Side-chain substitutions in a minibinder for a SWIM-type domain protein

The starting design was a 68-residue minibinder, modelled with its second and third helices lying against the strands and loops of a SWIM-type domain-containing protein from Morganellaceae.

Target sequence: MTFKLQALSSNKQDVYDVEVFEISGQVGVSCNCPANTFCKHIGALFTGKTGVIFPAELNNENDINSSVNLLQSSGLTKKYESLMTELDELKVEYKENTAAIKNELNNLCVPTI

Starting design: GAEAELRRYRRRLRELAERILRETGDERIYEFVMYAAEEASPAEAPEAFRISLRIFRNRNNSVFRRLQ

This is the structural model for those sequences.
């Protein structure tokens, strides 16, 4: 089972082929855009914010909805959300560690009393 | 028949999985394609092969992106 979708590039000049598939209970997704891995077109399916990237003139709306639902029911959307939370936590940690190091550098400028 | 066709697709999928591993080193894609070779139904086998080829070709196209 495969849903075939057409994604629009940011500048709206290129169209990419996106496929959401299930083979013997295994669900995956593929996009042929230049990123050639996880990309914003795939991310739009995981967030469900598909309207700009998967325009109605290029797509069957039922196939978009079925694609989003398949990713959700397979548990992939939950894994996506968990990974995005991990990324956000790492970004916060990096920011905090960077600020702490900068503070120590600033301390070198001020004599200990 | 369907049984012979399934055996042909299973062989092609295994050969493709080995080629993917040899050319890309991607064990995750290899494991999926081997899974498809063993578990795809007769009705699923042609689509499993087409999807496996697409995934392989997309992996190879990443070289173009990295050279930007």
């Amino acid at each position: 089972m495969t849903f075939k979708l057409q994604a629009l590039s940011s500048n709206k000049q290129d169209v990419y082929d996106v496929e959401v598939f299930e083979i013997s209970g295994q669900v995956g997704v593929s996009c042929n855009c230049p990123a050639n891995t996880f990309c914003k077109h795939i991310g739009a399916l995981f967030t469900g914010k598909t309207g700009v990237i998967f325009p109605a003139e290029l797509n069957n709306e039922n196939d978009i909805n079925s694609s989003v639902n398949l990713l959700q029911s397979s548990g992939l959307t939950k894994k996506y959300e968990s990974l995005m939370t991990e990324l956000d936590e790492l970004k916060v940690e990096y920011k905090e560690n960077t600020a702490a190091i900068k503070n120590e550098l600033n301390n070198l400028c001020v004599p200990t009393i | 028949g369907a049984e012979a066709e399934l055996r042909r697709y299973r062989r092609r999928l295994r050969e493709l999985a080995e080629r993917i591993l040899r050319e890309t080193g991607d064990e995750r894609i290899y494991e999926f394609v081997m899974y498809a070779a063993e578990e795809a139904s007769p009705a699923e086998a042609p689509e499993a092969f087409r999807i496996s080829l697409r995934i392989f070709r997309n992996r190879n196209n990443s070289v173009f992106r990295r050279l930007q």

All structures and effects on binding here were computed by a model, and none was measured. Each round altered the best design so far and was compared with it.

The first round made A40Y, in a binder loop where alanine only grazed target S24. Per the model, it probably lowered affinity sharply. The variant could not be placed reliably on the target, perhaps because a tyrosine ring needed more room than this spot offered.

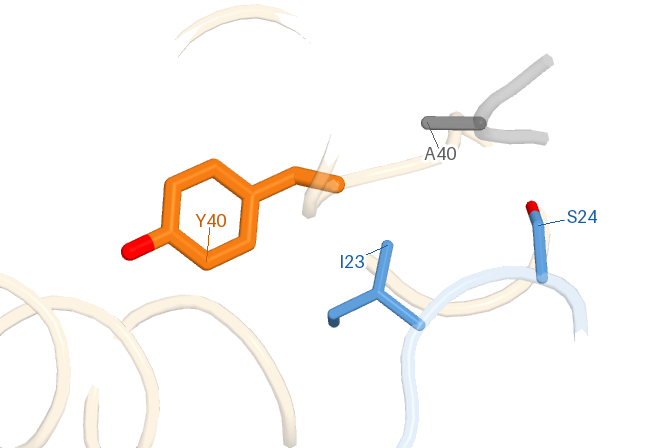
A40Y overlaid on the earlier pose near target I23 and S24, with the old side chain gray, the new one orange and target residues blue. Each close-up shows one of several predicted models, with close polar atoms joined by dashes; the description keeps to bonds found in a majority of the models.

Round two combined F32S and N58A. F32 had rested against target F21 and I23, while N58 hydrogen-bonded to target S30 and the C31 backbone. Our model estimated that the pair greatly diminished binding. No dependable pose emerged, and the loss of either the aromatic ring or the amide could have been responsible.

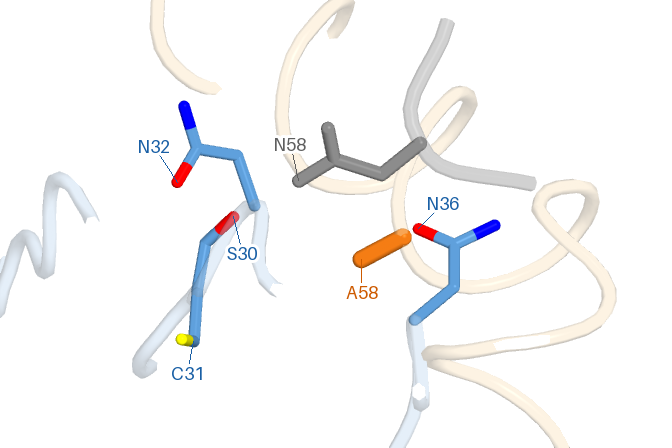
N58A overlaid on the earlier pose, with target S30, C31, N32 and N36.

Next, A48I enlarged a third-helix residue that touched target I23. Its predicted affinity trailed that of the best design so far. The binding pose became uncertain. Isoleucine branches close to the backbone and may have fitted this helical site awkwardly.

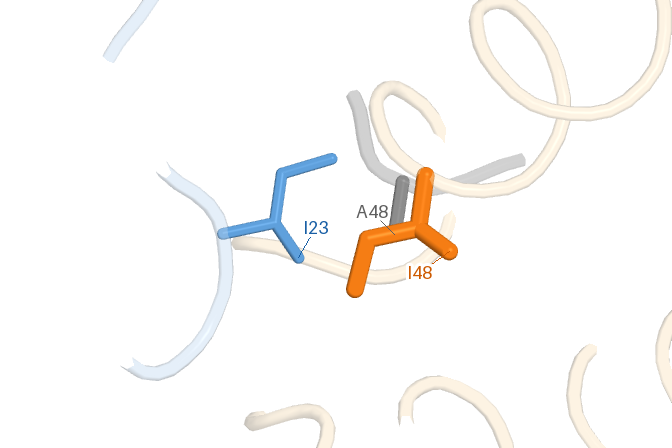
A48I beside target I23.

Round four paired E47F with R54Q. E47 had hydrogen-bonded to target T2, and R54 had formed a salt bridge with target E19 and hydrogen bonds to D17 and S30. The variant was predicted to be a worse binder, and it lacked a trustworthy pose. Phenylalanine cannot replace glutamate's hydrogen bond, nor glutamine arginine's charge, so either substitution might have hurt.

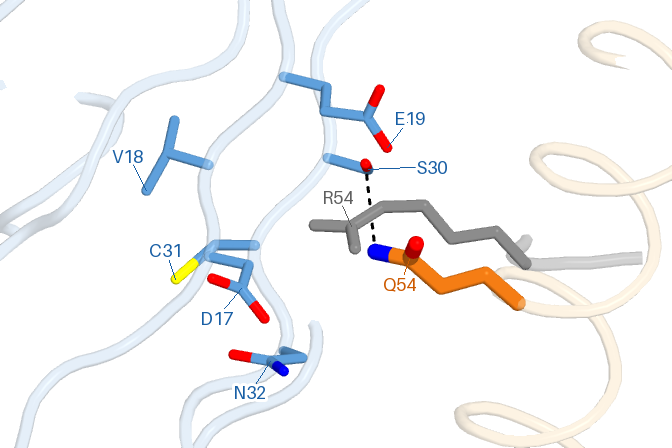
R54Q with target D17, E19, S30 and their neighbours.

Round five tried R50W and N58Q. R50 had formed a salt bridge with target E19 while sitting near the like charge of target K4, and N58 had bonded to target S30 and C31. Per the model, affinity probably fell steeply. With no reliable pose, the missing charge, the bulky ring and the longer amide all remained possible causes.

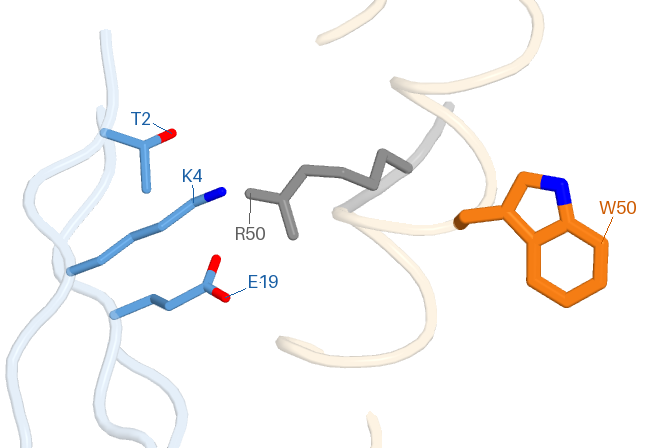
R50W overlaid on the earlier pose, with target T2, K4 and E19.

In round six came Y35R and S62A. Y35 had touched target S24 and Q26 and bonded to the S24 backbone, while S62 leaned on target N36. Our model estimated that binding hardly changed. R35 kept the Q26 contact, A62 scarcely reached N36, and binder F32 gained a backbone hydrogen bond to Q26. Gains and losses may have cancelled, and the earlier design was kept.

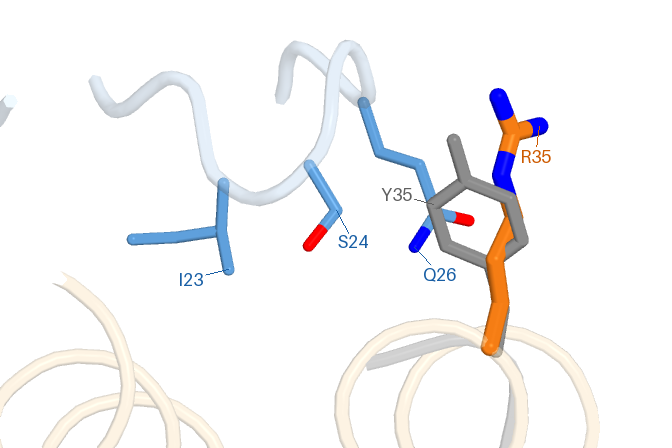
Y35R with target I23, S24 and Q26.

Round seven made R50M alone, removing the positive charge near target E19 and K4. The predicted affinity fell far short of the best design so far, and the model could not settle on a pose. Methionine is long and flexible like arginine but neutral, which suggested that attraction to E19 outweighed repulsion from K4.

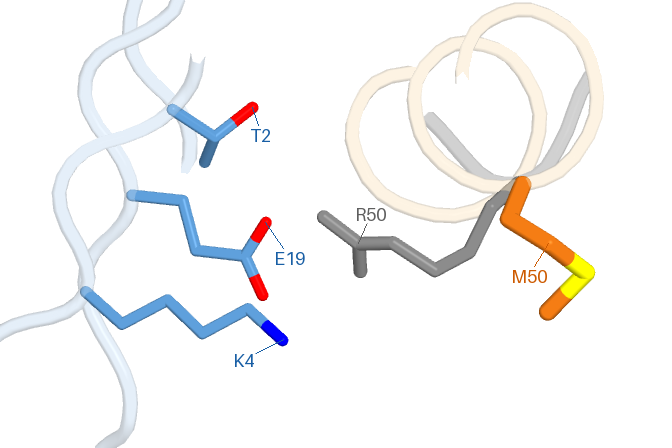
R50M overlaid on the earlier pose, with target T2, K4 and E19.

Round eight joined A40T, at the faint contact with target S24, to R50N, at the salt bridge with target E19. The variant was modelled as a much worse binder, with no credible placement. This fitted a need for positive charge at binder position 50, although the threonine may also have contributed.

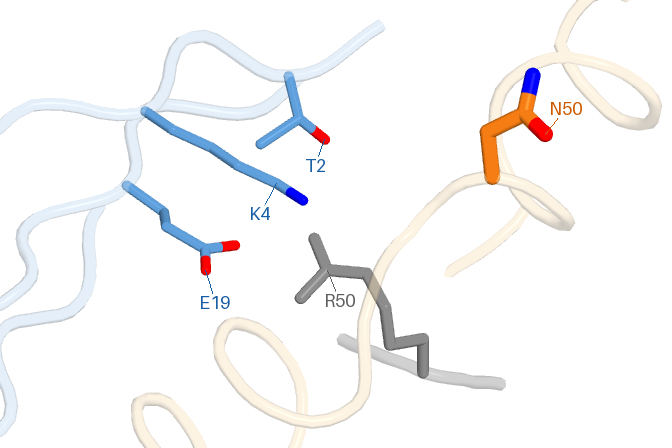
R50N overlaid on the earlier pose, with target T2, K4 and E19.

Round nine brought A48Y and R65I. A48 had touched target I23, and R65, in the binder's strand, had lain against target P34 and bonded to its backbone. Per the model, the pair probably boosted affinity greatly, and both were carried forward. The pose shifted. Y48 contacted target I23 and S24 and hydrogen-bonded to Q26, while I65 paired its backbone with target V27 and nestled against L76. Isoleucine suits both strands and hydrophobic neighbours, a plausible reason for the gain, but this round could not separate the substitutions.

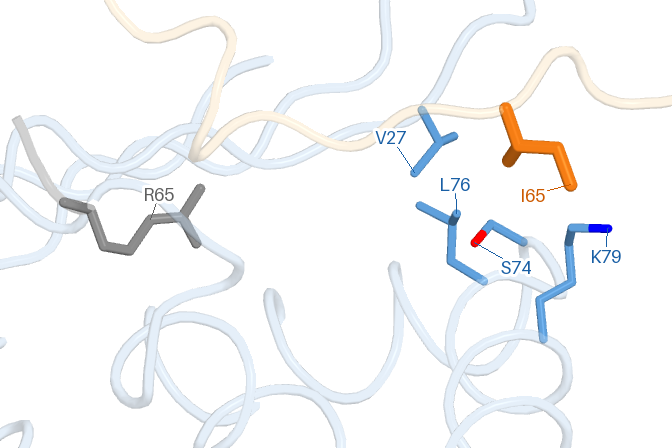
R65I with target V27, S74, L76 and K79, the old binder overlaid on the new pose.

On this new background, round ten tried F32Y and I55F. Both original residues touched target F21, and F32 also met Q26. Our model estimated a severe loss of binding and found no convincing pose. The added hydroxyl or the added ring may have crowded the fit around F21.

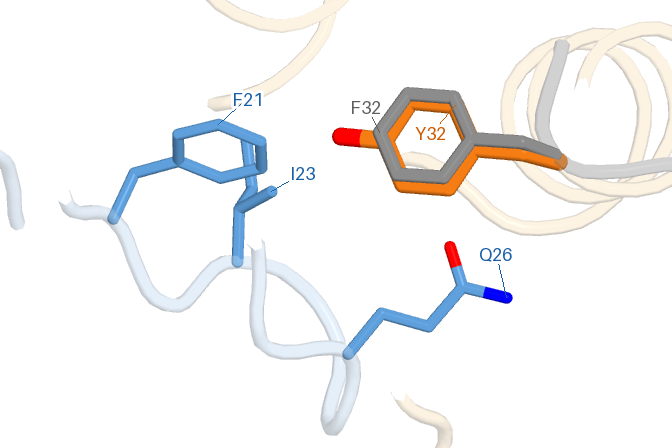
F32Y with target F21, I23 and Q26.

Round eleven combined Y35L and N58T. Y35 had been resting on target S24 and Q26, and N58 on target C31 and N32. Predicted affinity lagged far behind the best design so far. L35 added contact with target I23 and T58 bonded to S30, but binder F32 and E44 lost hydrogen bonds to target Q26 and S24, respectively. These exchanges did not clearly explain so large a drop.

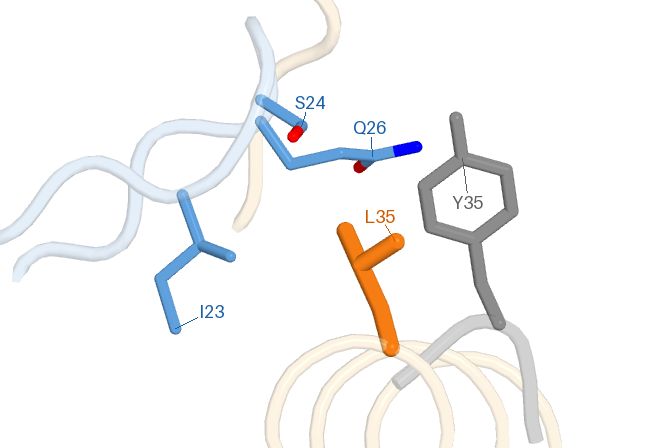
Y35L with target I23, S24 and Q26.

Round twelve altered a binder loop with N60M and N61E. N60 had touched target N36, while N61 hydrogen-bonded to the backbone of target C31, C33, A35 and C39. The variant was predicted to be a far worse binder and had no reliable pose. Asparagine can donate hydrogen bonds to backbone carbonyls, whereas methionine and charged glutamate side chains cannot, which may have loosened the loop's hold.

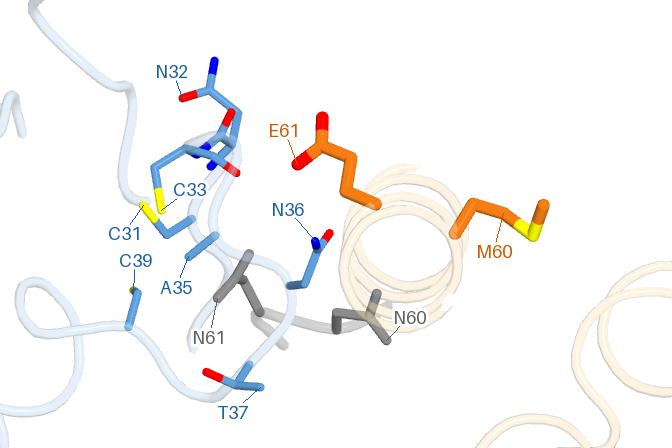
N61E and N60M overlaid on the earlier pose, with target C31, N36, C39 and their neighbours.

Round thirteen made R54Y, replacing the arginine that paired with target E19 and bonded to the D17 and S30 backbones. Per the model, it probably lowered affinity substantially. Tyrosine kept the D17 bond and touched E19, S30 and N32, but the salt bridge and S30 bond were gone. As the glutamine variant had hinted, this acidic patch seemed to prefer a positive charge.

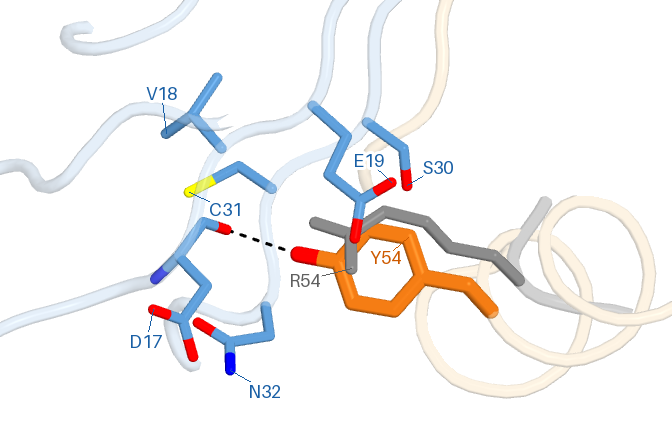
R54Y with target D17, E19, S30 and their neighbours.

Round fourteen tested L67Y near the binder's end, where leucine lay against target G25, V27 and S74. Our model estimated that binding was greatly diminished. Tyrosine retained a backbone bond to G25 and contact with V27 and S74, but no longer sat snugly against G25. The flat ring may have fitted less well, though the contacts changed little for such a loss.

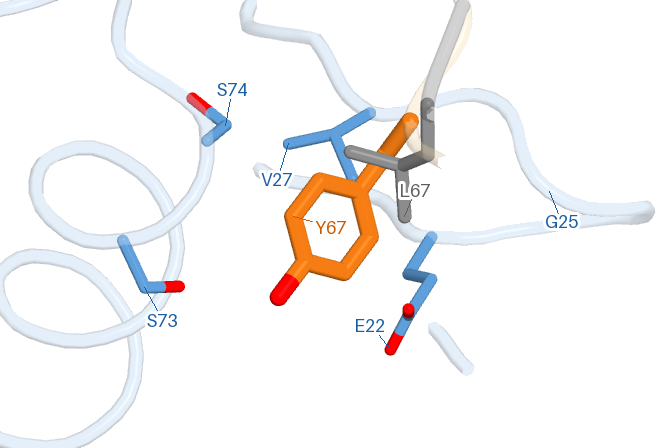
L67Y with target E22, G25, V27, S73 and S74.

Round fifteen made I51L, at a residue touching target F21 and I23. Its predicted affinity trailed the best design so far by a wide margin. Leucine reached the same partners, while binder F32 and E44 lost their hydrogen bonds to target Q26 and S24 and other bonds formed. The different branching may have nudged the helices, but the contacts offered no clear explanation.

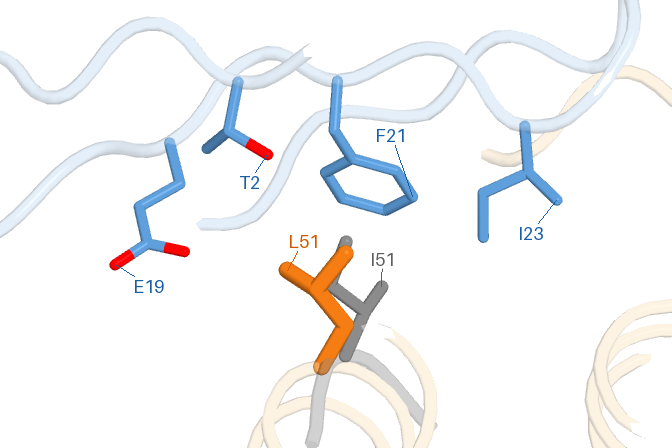
I51L with target T2, E19, F21 and I23.

Round sixteen paired N58L with I65V. N58 had contacted target C31 and N32, and I65 had met target V27 and L76. The variant was modelled as a better binder, and both substitutions were retained. L58 touched N32, and V65 preserved its predecessor's contacts. Binder N60 gained hydrogen bonds to target N36 and T37, while N61 lost some of its own. A better-seated loop might explain the gain, though neither substitution could be credited alone.

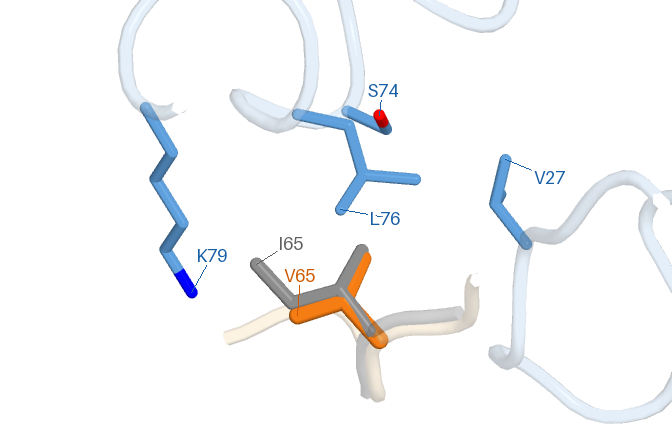
I65V with target V27, S74, L76 and K79.

Round seventeen made Y48A, removing the ring that touched target I23 and S24 and hydrogen-bonded to Q26. Per the model, it probably boosted affinity, and it was kept. Alanine only brushed I23, so new contacts at this position did not explain the gain. Its preference for helices may have helped. The result suggested that round nine's advance owed more to position 65 than to the tyrosine.

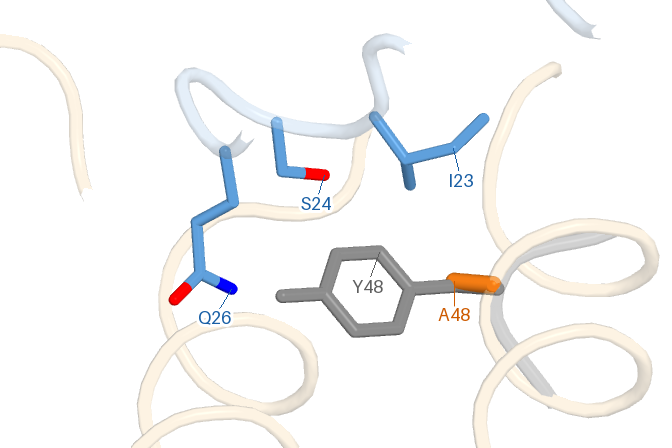
Y48A with target I23, S24 and Q26.

That variant was the best overall. It differed from the start only by N58L and R65V, had a confidently modelled interface, and was predicted to bind far better.

Final design: GAEAELRRYRRRLRELAERILRETGDERIYEFVMYAAEEASPAEAPEAFRISLRIFRLRNNSVFVRLQ

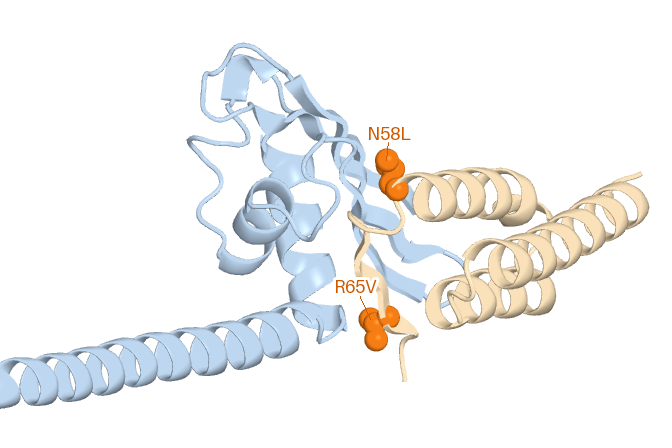
The final complex, with the target pale blue, the binder pale orange and side chains that differ from the start as orange spheres.

For this target, the predictions favored a hydrophobic binder strand, with V63, V65 and the adjoining L67 pairing backbones with target V29, V27 and G25, and the valines covering target L76. They also favored arginines at binder positions 50 and 54 facing target E19, and F32, I51 and I55 fitted around target F21. The best design kept asparagines at 60 and 61 to hydrogen-bond with the target's cysteine-bearing loop, leucine at 58 against target N32, and alanines at 40 and 48. The predictions argued against neutralizing either arginine, placing tyrosine at 40 or 67, or assuming that a swap as mild as I51L would be harmless.